# Substitutions in a nanobody designed against an acyl carrier protein

The nanobody covers the end of a helix and the long stretch of loop that follows it on an acyl carrier protein from Bacteroidota. This surface mixes acidic side chains with hydrophobic ones and exposed backbone. All structures and effects on binding described here are computed, and none is measured.

Target: MDNKKLKETIISVVEDFFEDELEIEFDKSVTDCKLFGGDGPLDSMSLVTLLVNLEEVIEDEFNISLVLANEKAMSRRTSPFSRLNYLIDFILEEIQNSNEK

Starting nanobody: QVQLVESGGGLVQAGGSLRLSCAASGRTFSIHAVGWFRQAQGKEREFVATIILSDGSRYYTNSVKGRFTISRDDATNTVYLQMNSLKPEDTAIYYCAADTRGSTGGNIKPEAYNYWGQGTQVTVSS

Here is the predicted structure of the unmutated complex.
């Protein structure tokens, strides 16, 4: 698994979502970009849409089936979805755990 | 309670620049985000830019990309919108807004903001 290519793919999906779905500028130079939560641009519905987009792209490009948009993850008070770098780390961990089982 | 006062609007020729100011007073320590919105005649109020005060993260609507810059001066509790390369399409009433509730996301939407200024007119002539 090429973690660099995966990271670049995740960033690209987030960028496309910001610019195409939210119609806001995405600054690629900000690695600690806020996503979901009180300080970020995403609400619950837009977060779910982003996560579904990520699941689809990752399956298409890496042939890995993930479920990121699940009830347990969405109910957490401290979310891995609050910042771009946390989201990237979470996806990497989920893929690694899936491969080990 | 927070009060917001906009200033710096006016008439400018296309290609020109203006800097809007949003001076905040009252319980300013409770402000989580400051946003600029604009409303052209006959249209709904639309998002322009926001700054998150905790870390300075900034978001802009696509149509102002590379032309507008939001910034803040913590010493004076003032947020600025520097508008360069103005176009007639930028003509609108510009509103400053503050979120003191720490909304659960969606700070690009007017619903996330609970305090609003009275607005300042920006008119860009061709």
């Amino acid at each position: 698994m090429d973690n660099k290519k995966l990271k670049e793919t995740i960033i690209s999906v987030v960028e496309d979502f910001f610019e195409d779905e939210l119609e806001i500028e995405f600054d690629k130079s900000v690695t600690d970009c806020k996503l979901f939560g009180g300080d970020g641009p995403l609400d619950s519905m837009s977060l779910v849409t982003l996560l579904v987009n990520l699941e689809e792209v990752i399956e298409d490009e890496f042939n890995i089936s993930l479920v990121l948009a699940n009830e347990k993850a969405m109910s957490r008070r401290t979310s891995p979805f609050s910042r771009l770098n946390y989201l990237i780390d979470f996806i990497l961990e989920e893929i690694q755990n899936s491969n080990e089982k | 309670q927070v009060q917001l006062v906009e200033s710096g609007g006016g008439l400018v020729q296309a290609g020109g620049s203006l800097r809007l100011s949003c001076a905040a007073s009252g319980r300013t320590f409770s402000i989580h985000a400051v946003g600029w919105f604009r409303q052209a005649q006959g249209k709904e109020r639309e998002f322009v830019a926001t700054i998150i005060l905790s870390d300075g993260s900034r978001y802009y609507t696509n149509s102002v990309k590379g032309r507008f810059t939001i910034s803040r001066d913590d010493a004076t509790n003032t947020v600025y919108l520097q508008m360069n390369s103005l176009k007639p399409e930028d003509t609108a009433i510009y509103y400053c807004a503050a979120d003191t509730r720490g909304s659960t996301g969606g700070n690009i939407k007017p619903e996330a903001y609970n305090y609003w200024g009275q607005g300042t007119q920006v008119t860009v002539s061709s």

Residues are numbered sequentially along each chain, without antibody-specific numbering. Each step makes one substitution in the parent, the best design up to that point.

## 1. Y59K

Y59K, compared with the parent, is predicted to reduce affinity for the target. In the parent, Tyr59 of CDR2 rests against the target's Phe18 and Pro41 and hydrogen-bonds to the backbone of its Lys34. The variant cannot be placed reliably, so the lysine's contacts are unknown. A flexible, charged chain is probably a poor substitute for a ring between these nonpolar neighbours.

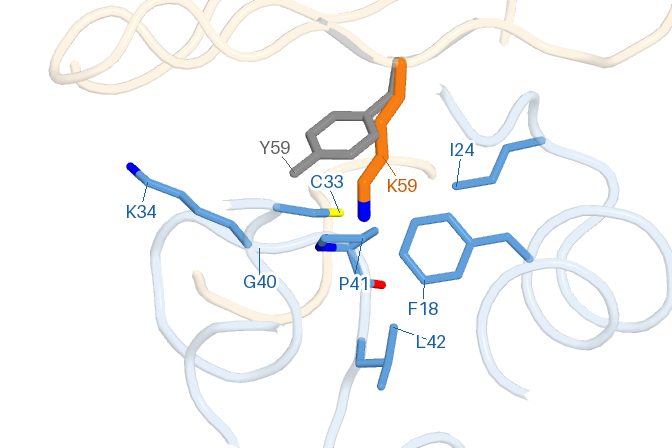
Y59K laid onto the parent's pose near target Phe18, Lys34 and Pro41, with the old side chain gray, the new one orange and target residues blue. The close-ups each come from a single predicted structure, whose polar contacts are dashed; a bond that most other predictions lack is treated as absent in the text.

## 2. G102N

G102N pushes predicted binding downward. Gly102 in CDR3 only grazes the target's Gly38, and the asparagine variant has no dependable bound position. So faint a contact does not explain the decline, although the loop may need a backbone shape that glycine adopts more easily.

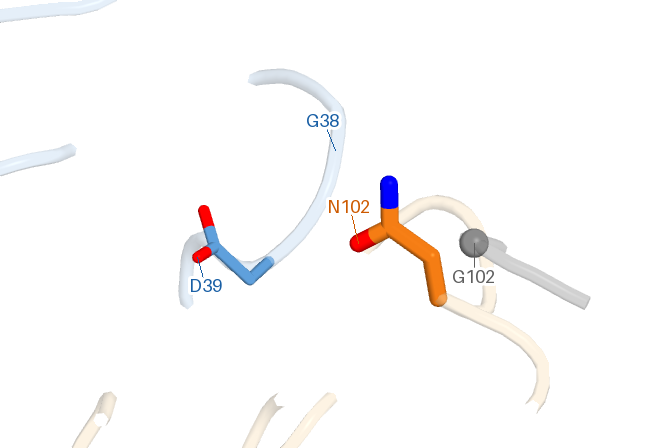
G102N beside target Gly38 and Asp39.

## 3. S57Y

For the S57Y variant, the computed affinity improves. Ser57 in CDR2 hardly reaches the target's Lys34, whereas tyrosine lies against both Lys34 and Val30. Elsewhere, the binder's Tyr59 gains a hydrogen bond to the target's Asp39 backbone, and its Ile108 meets target Pro41. The ring plausibly covers nonpolar surface that serine leaves open, including the hydrocarbon stem of the lysine. This variant becomes the parent.

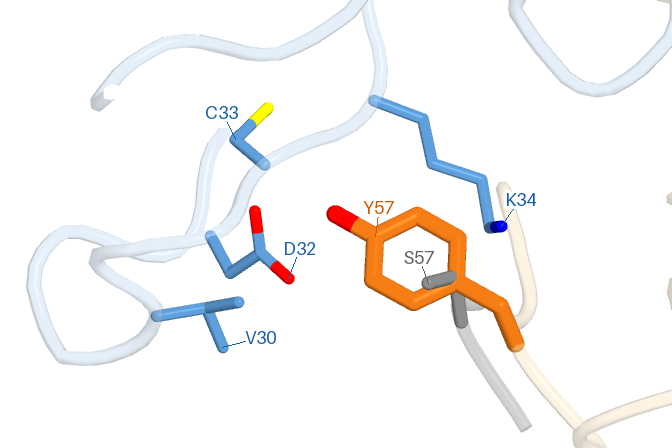
S57Y with target Val30, Asp32, Cys33 and Lys34.

## 4. Y57L

Y57L is predicted to weaken binding relative to the new parent. Leucine still touches the target's Val30 and Lys34, and the binder's Asn107 gains contact with target Gly40. However, the binder's Tyr59 trades its hydrogen bond to the target's Asp39 backbone for one to Lys34. The cost may lie in this rearrangement, since the partners of position 57 are unchanged.

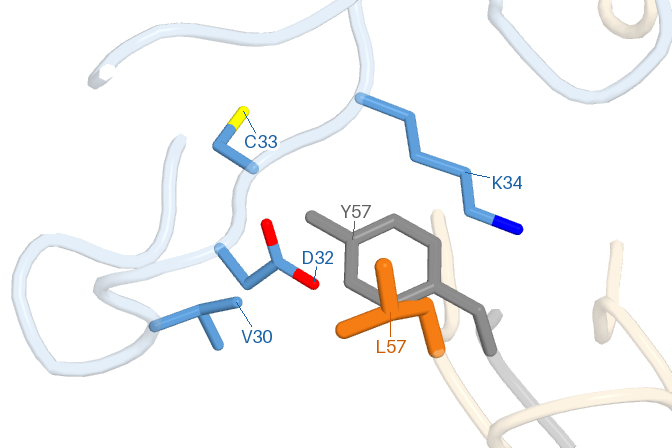
Y57L near target Val30 and Lys34.

## 5. P110E

P110E leaves modelled binding about where it is. Neither proline nor glutamate at this CDR3 position makes lasting contact with the target, which is consistent with the lack of effect. The parent keeps Pro110.

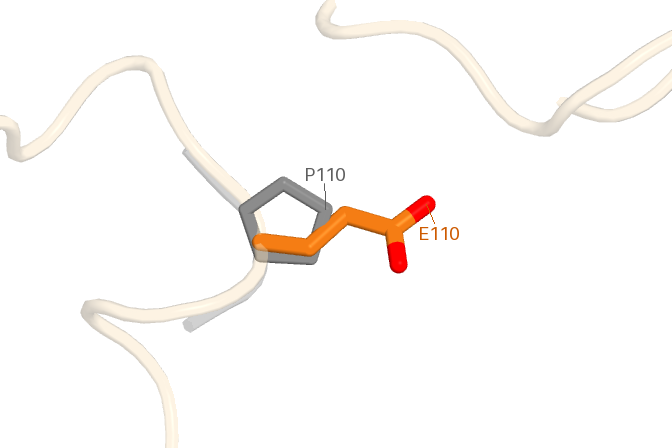
P110E, with no target residue close enough to be drawn.

## 6. G106R

For the G106R variant, the predicted affinity declines. Gly106 in CDR3 forms main-chain hydrogen bonds with the target's Gly40 and Leu42. Arginine gives these up for a salt bridge with target Asp43, while the binder's Gly105 picks up a backbone bond to target Gly38. The binder's Asn107 also loses its backbone bond to target Gly40, and its Ile108 leaves target Leu22 and Pro41. The new charge pair apparently cannot make up for a poorer fit of the whole loop.

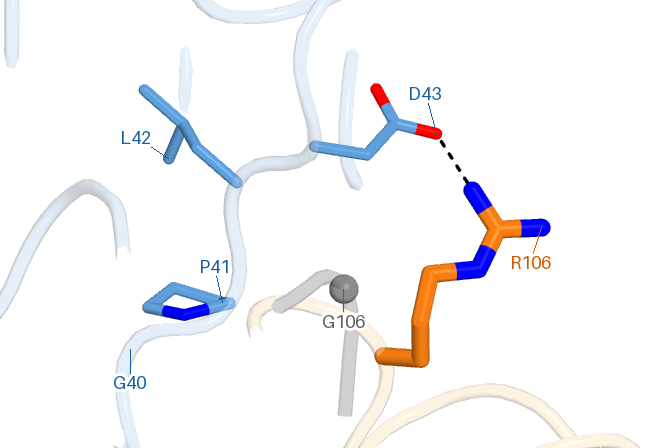
G106R beside target Gly40, Pro41, Leu42 and Asp43.

## 7. Y57D

Y57D is expected to preserve affinity for the target. Aspartate replaces the ring's contacts with target Val30 and Lys34 by a salt bridge to Lys34, and the binder's Ile108 loses touch with target Pro41. Charge pairing seems to compensate for the lost packing, suggesting that the lysine can be engaged in either way. With no gain, the parent retains Tyr57.

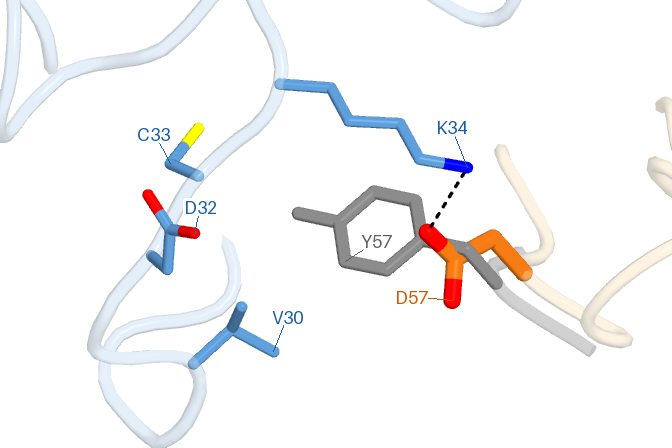
Y57D near target Val30 and Lys34.

## 8. T104I

T104I moves predicted binding in neither direction. Thr104 in CDR3 just brushes the target's Gly38, and isoleucine finds no consistent partner, although the binder's Tyr57 adds a contact with target Cys33. The more hydrophobic side chain appears to have nothing to bury itself against, and it is not carried forward.

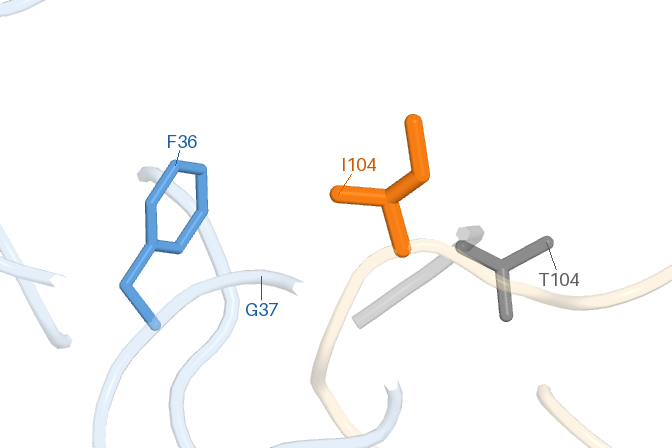
T104I with target Phe36 and Gly37.

## 9. D55W

For the D55W variant, the computed affinity falls sharply. Asp55 in CDR2 forms a salt bridge with the target's Lys34, and with tryptophan in its place no trustworthy complex emerges. The substitution both removes a complementary charge and adds a bulky ring, and either change could be responsible.

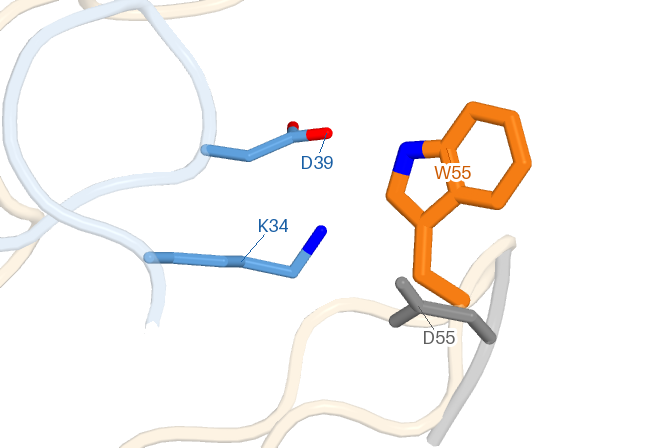
D55W laid onto the parent's pose near target Lys34 and Asp39.

## 10. G106Q

G106Q, compared with the parent, is predicted to lower affinity. Glutamine loses the glycine's backbone bonds to target Gly40 and Leu42 and only skims Gly40 and Asp43. As with arginine, the binder's neighbouring Asn107 loses its main-chain bond to target Gly40. A neutral side chain thus also seems to unsettle the loop, so charge alone is unlikely to be the problem.

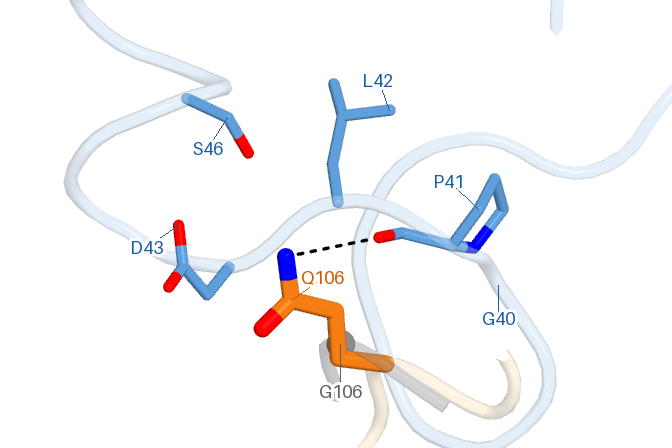
G106Q near target Gly40, Leu42 and Asp43.

## 11. G106H

G106H shifts modelled binding downward. Histidine keeps the backbone bond to the target's Gly40 and leans against Asp43, but the bond to Leu42 disappears, as does that between the binder's Asn107 and target Gly40. Arginine, glutamine and histidine all break this last bond, which suggests that a large polar side chain here hinders the close approach of the two loops.

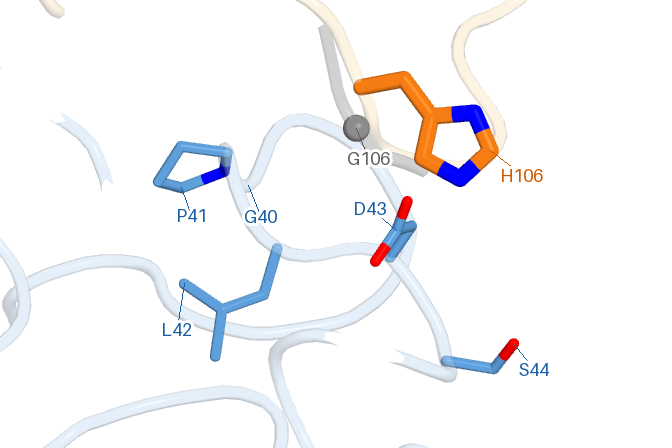
G106H beside target Gly40, Leu42 and Asp43.

## 12. N107P

For the N107P variant, the predicted affinity rises. Asn107 in CDR3 hydrogen-bonds to the target's backbone at Asp39 and Gly40, whereas proline simply nestles against those residues. The binder's Gly106 also loses its bonds to target Gly40 and Leu42. Affinity is therefore not simply following hydrogen bonding. Proline restricts the backbone and may hold this glycine-rich loop in a shape that suits the target. The variant becomes the parent.

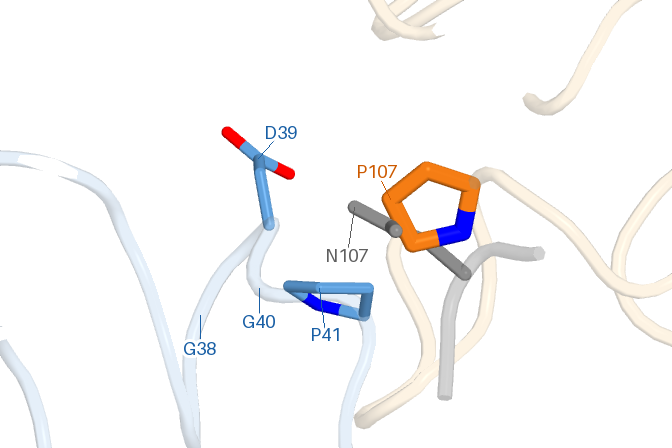
N107P with target Gly38, Asp39, Gly40 and Pro41.

## 13. I108R

I108R is predicted to reduce affinity severely. Ile108 in CDR3 sits against the target's Ile24 and Pro41, and the arginine variant yields no credible binding arrangement. The likely cause is a long, charged side chain entering a hydrophobic patch, even though the surrounding target surface is acidic.

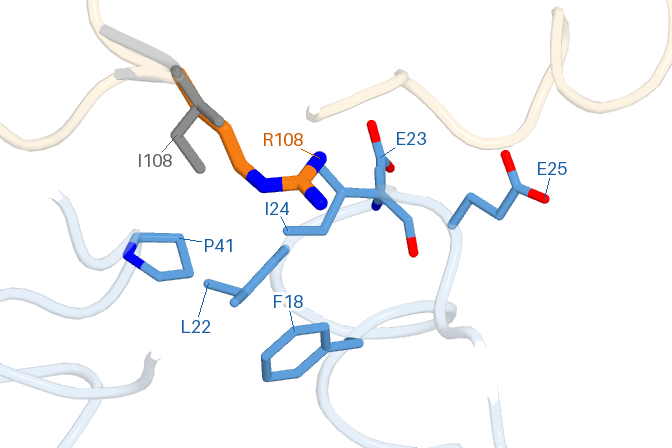
I108R laid onto the parent's pose near target Leu22, Ile24 and Pro41.

## 14. G106P

G106P pushes computed binding upward. With Pro107 beside it, the binder's Gly106 has only a glancing contact with target Gly40, while proline fits against target Pro41 and Asp43. The gain comes despite the loss of contact between binder Pro107 and target Gly40, and of the salt bridge between binder Lys109 and target Asp43.

Unlike the larger residues tried here, proline is compact and may stiffen the loop further. It also enters a parent in which the glycine's hydrogen bonds are already gone, so its benefit may depend on Pro107. This variant becomes the parent.

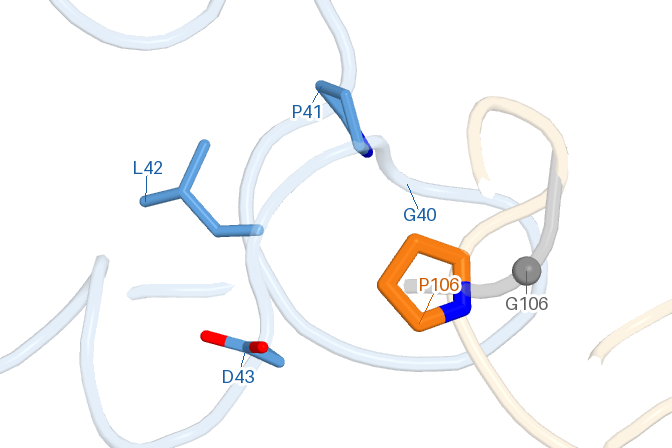
G106P beside target Gly40, Pro41, Leu42 and Asp43.

## 15. Y57L

For Y57L in the parent with both new prolines, the predicted affinity holds steady. Tyr57 now touches the target's Val30 and Lys34 and hydrogen-bonds to the Lys34 backbone, while leucine keeps only the packing against Lys34. These losses do not explain why the penalty of step 4 is absent. One possibility is that the binder's Tyr59 does not switch partners this time. The parent keeps Tyr57.

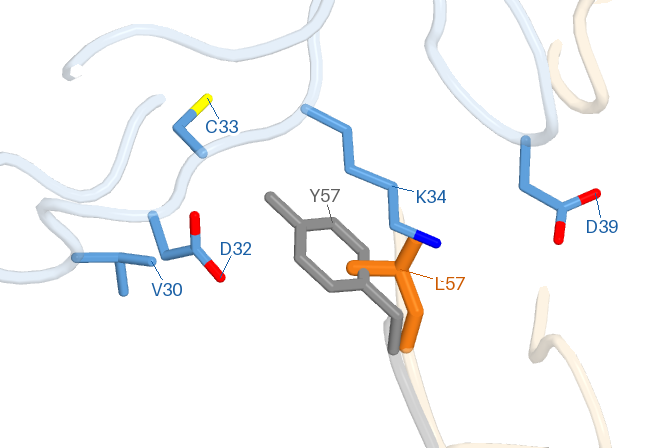
Y57L near target Val30, Lys34 and Asp39.

## 16. P107G

P107G is expected to reduce affinity for the target. Glycine exchanges the proline's packing against target Asp39 for main-chain hydrogen bonds with Asp39 and Gly40. The binder's Ala33, Ile52 and Asp55 gain contacts with target Asp39, Lys34 and Arg83, respectively, but its Phe47 leaves target Ile24 and its Pro106 leaves target Pro41. As in step 12, proline is favored over a residue that hydrogen-bonds, supporting the inference that a restrained loop matters more at this position.

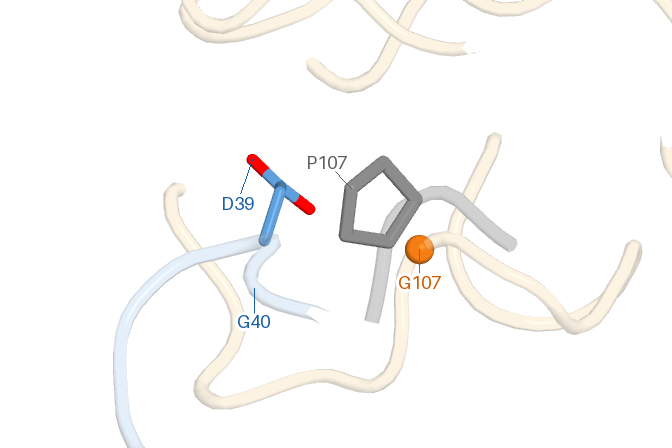
P107G with target Asp39 and Gly40.

## 17. P106K

P106K drives predicted binding steeply downward. Lysine retains the proline's contacts with target Pro41 and Asp43, and both touches Leu42 and hydrogen-bonds to its backbone. It forms no salt bridge with Asp43, however, and the binder's Ile108 loses contact with target Pro41. The contacts alone hardly account for so large a drop. Lost rigidity and the poor fit of large polar side chains at this position probably both contribute.

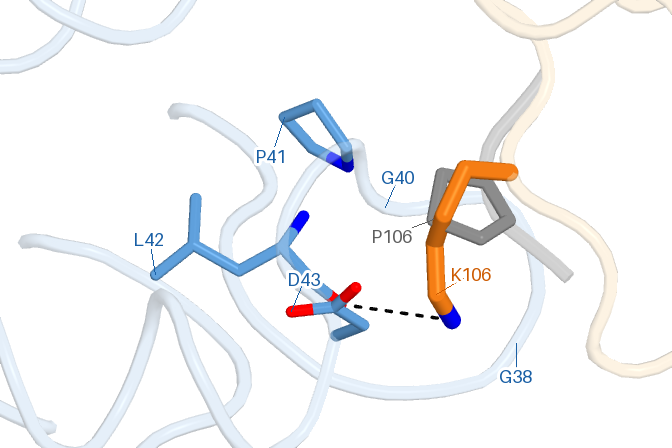
P106K near target Pro41, Leu42 and Asp43.

## The final design and what the target favors

The best design is the one from step 14, carrying S57Y, G106P and N107P. Its predicted binding is far better than that of the starting nanobody, and its interface is modelled with confidence.

Final nanobody: QVQLVESGGGLVQAGGSLRLSCAASGRTFSIHAVGWFRQAQGKEREFVATIILSDGYRYYTNSVKGRFTISRDDATNTVYLQMNSLKPEDTAIYYCAADTRGSTGPPIKPEAYNYWGQGTQVTVSS

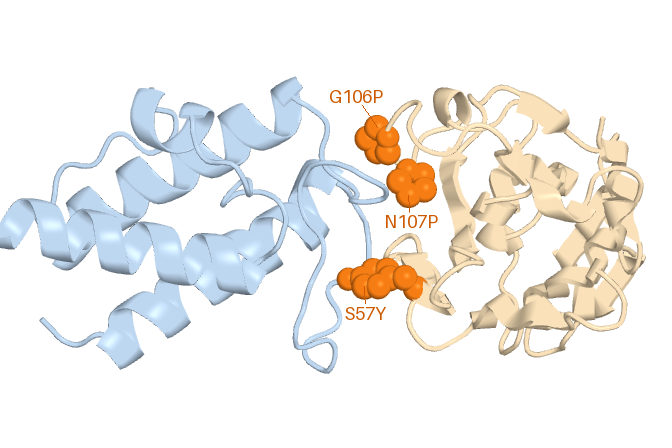
The whole final complex, with the target pale blue, the binder pale orange and the side chains that differ from the start as orange spheres.

In CDR3, the predictions favor compact, rigid prolines at positions 106 and 107, against the target's loop from Asp39 to Asp43. They also favor a hydrophobic residue, here Ile108, against target Ile24 and Pro41. In CDR2, they favor an acidic Asp55 paired with target Lys34 and an aromatic Tyr59 beside target Pro41. Position 57 is more permissive: tyrosine improves on serine, aspartate roughly matches tyrosine, and leucine does so only in the later parent. Positions 104 and 110 are indifferent to the substitutions tried.

The rest of the modelled interface is untested by substitution. The binder's Ile52 meets target Asp39 and its Phe47 meets target Ile24. Framework residues Tyr60 to Asn62 hydrogen-bond to the target's backbone at Glu19, Glu23 and Glu25, and the binder's Lys65 pairs with target Glu19.

The predictions argue against large polar side chains at binder position 106, glycine at 107, asparagine at 102 and tryptophan at 55. Above all, the target's acidity is not a sufficient reason to add positive charge: lysine or arginine at binder positions 59, 106 or 108 lowers predicted affinity in every case tried.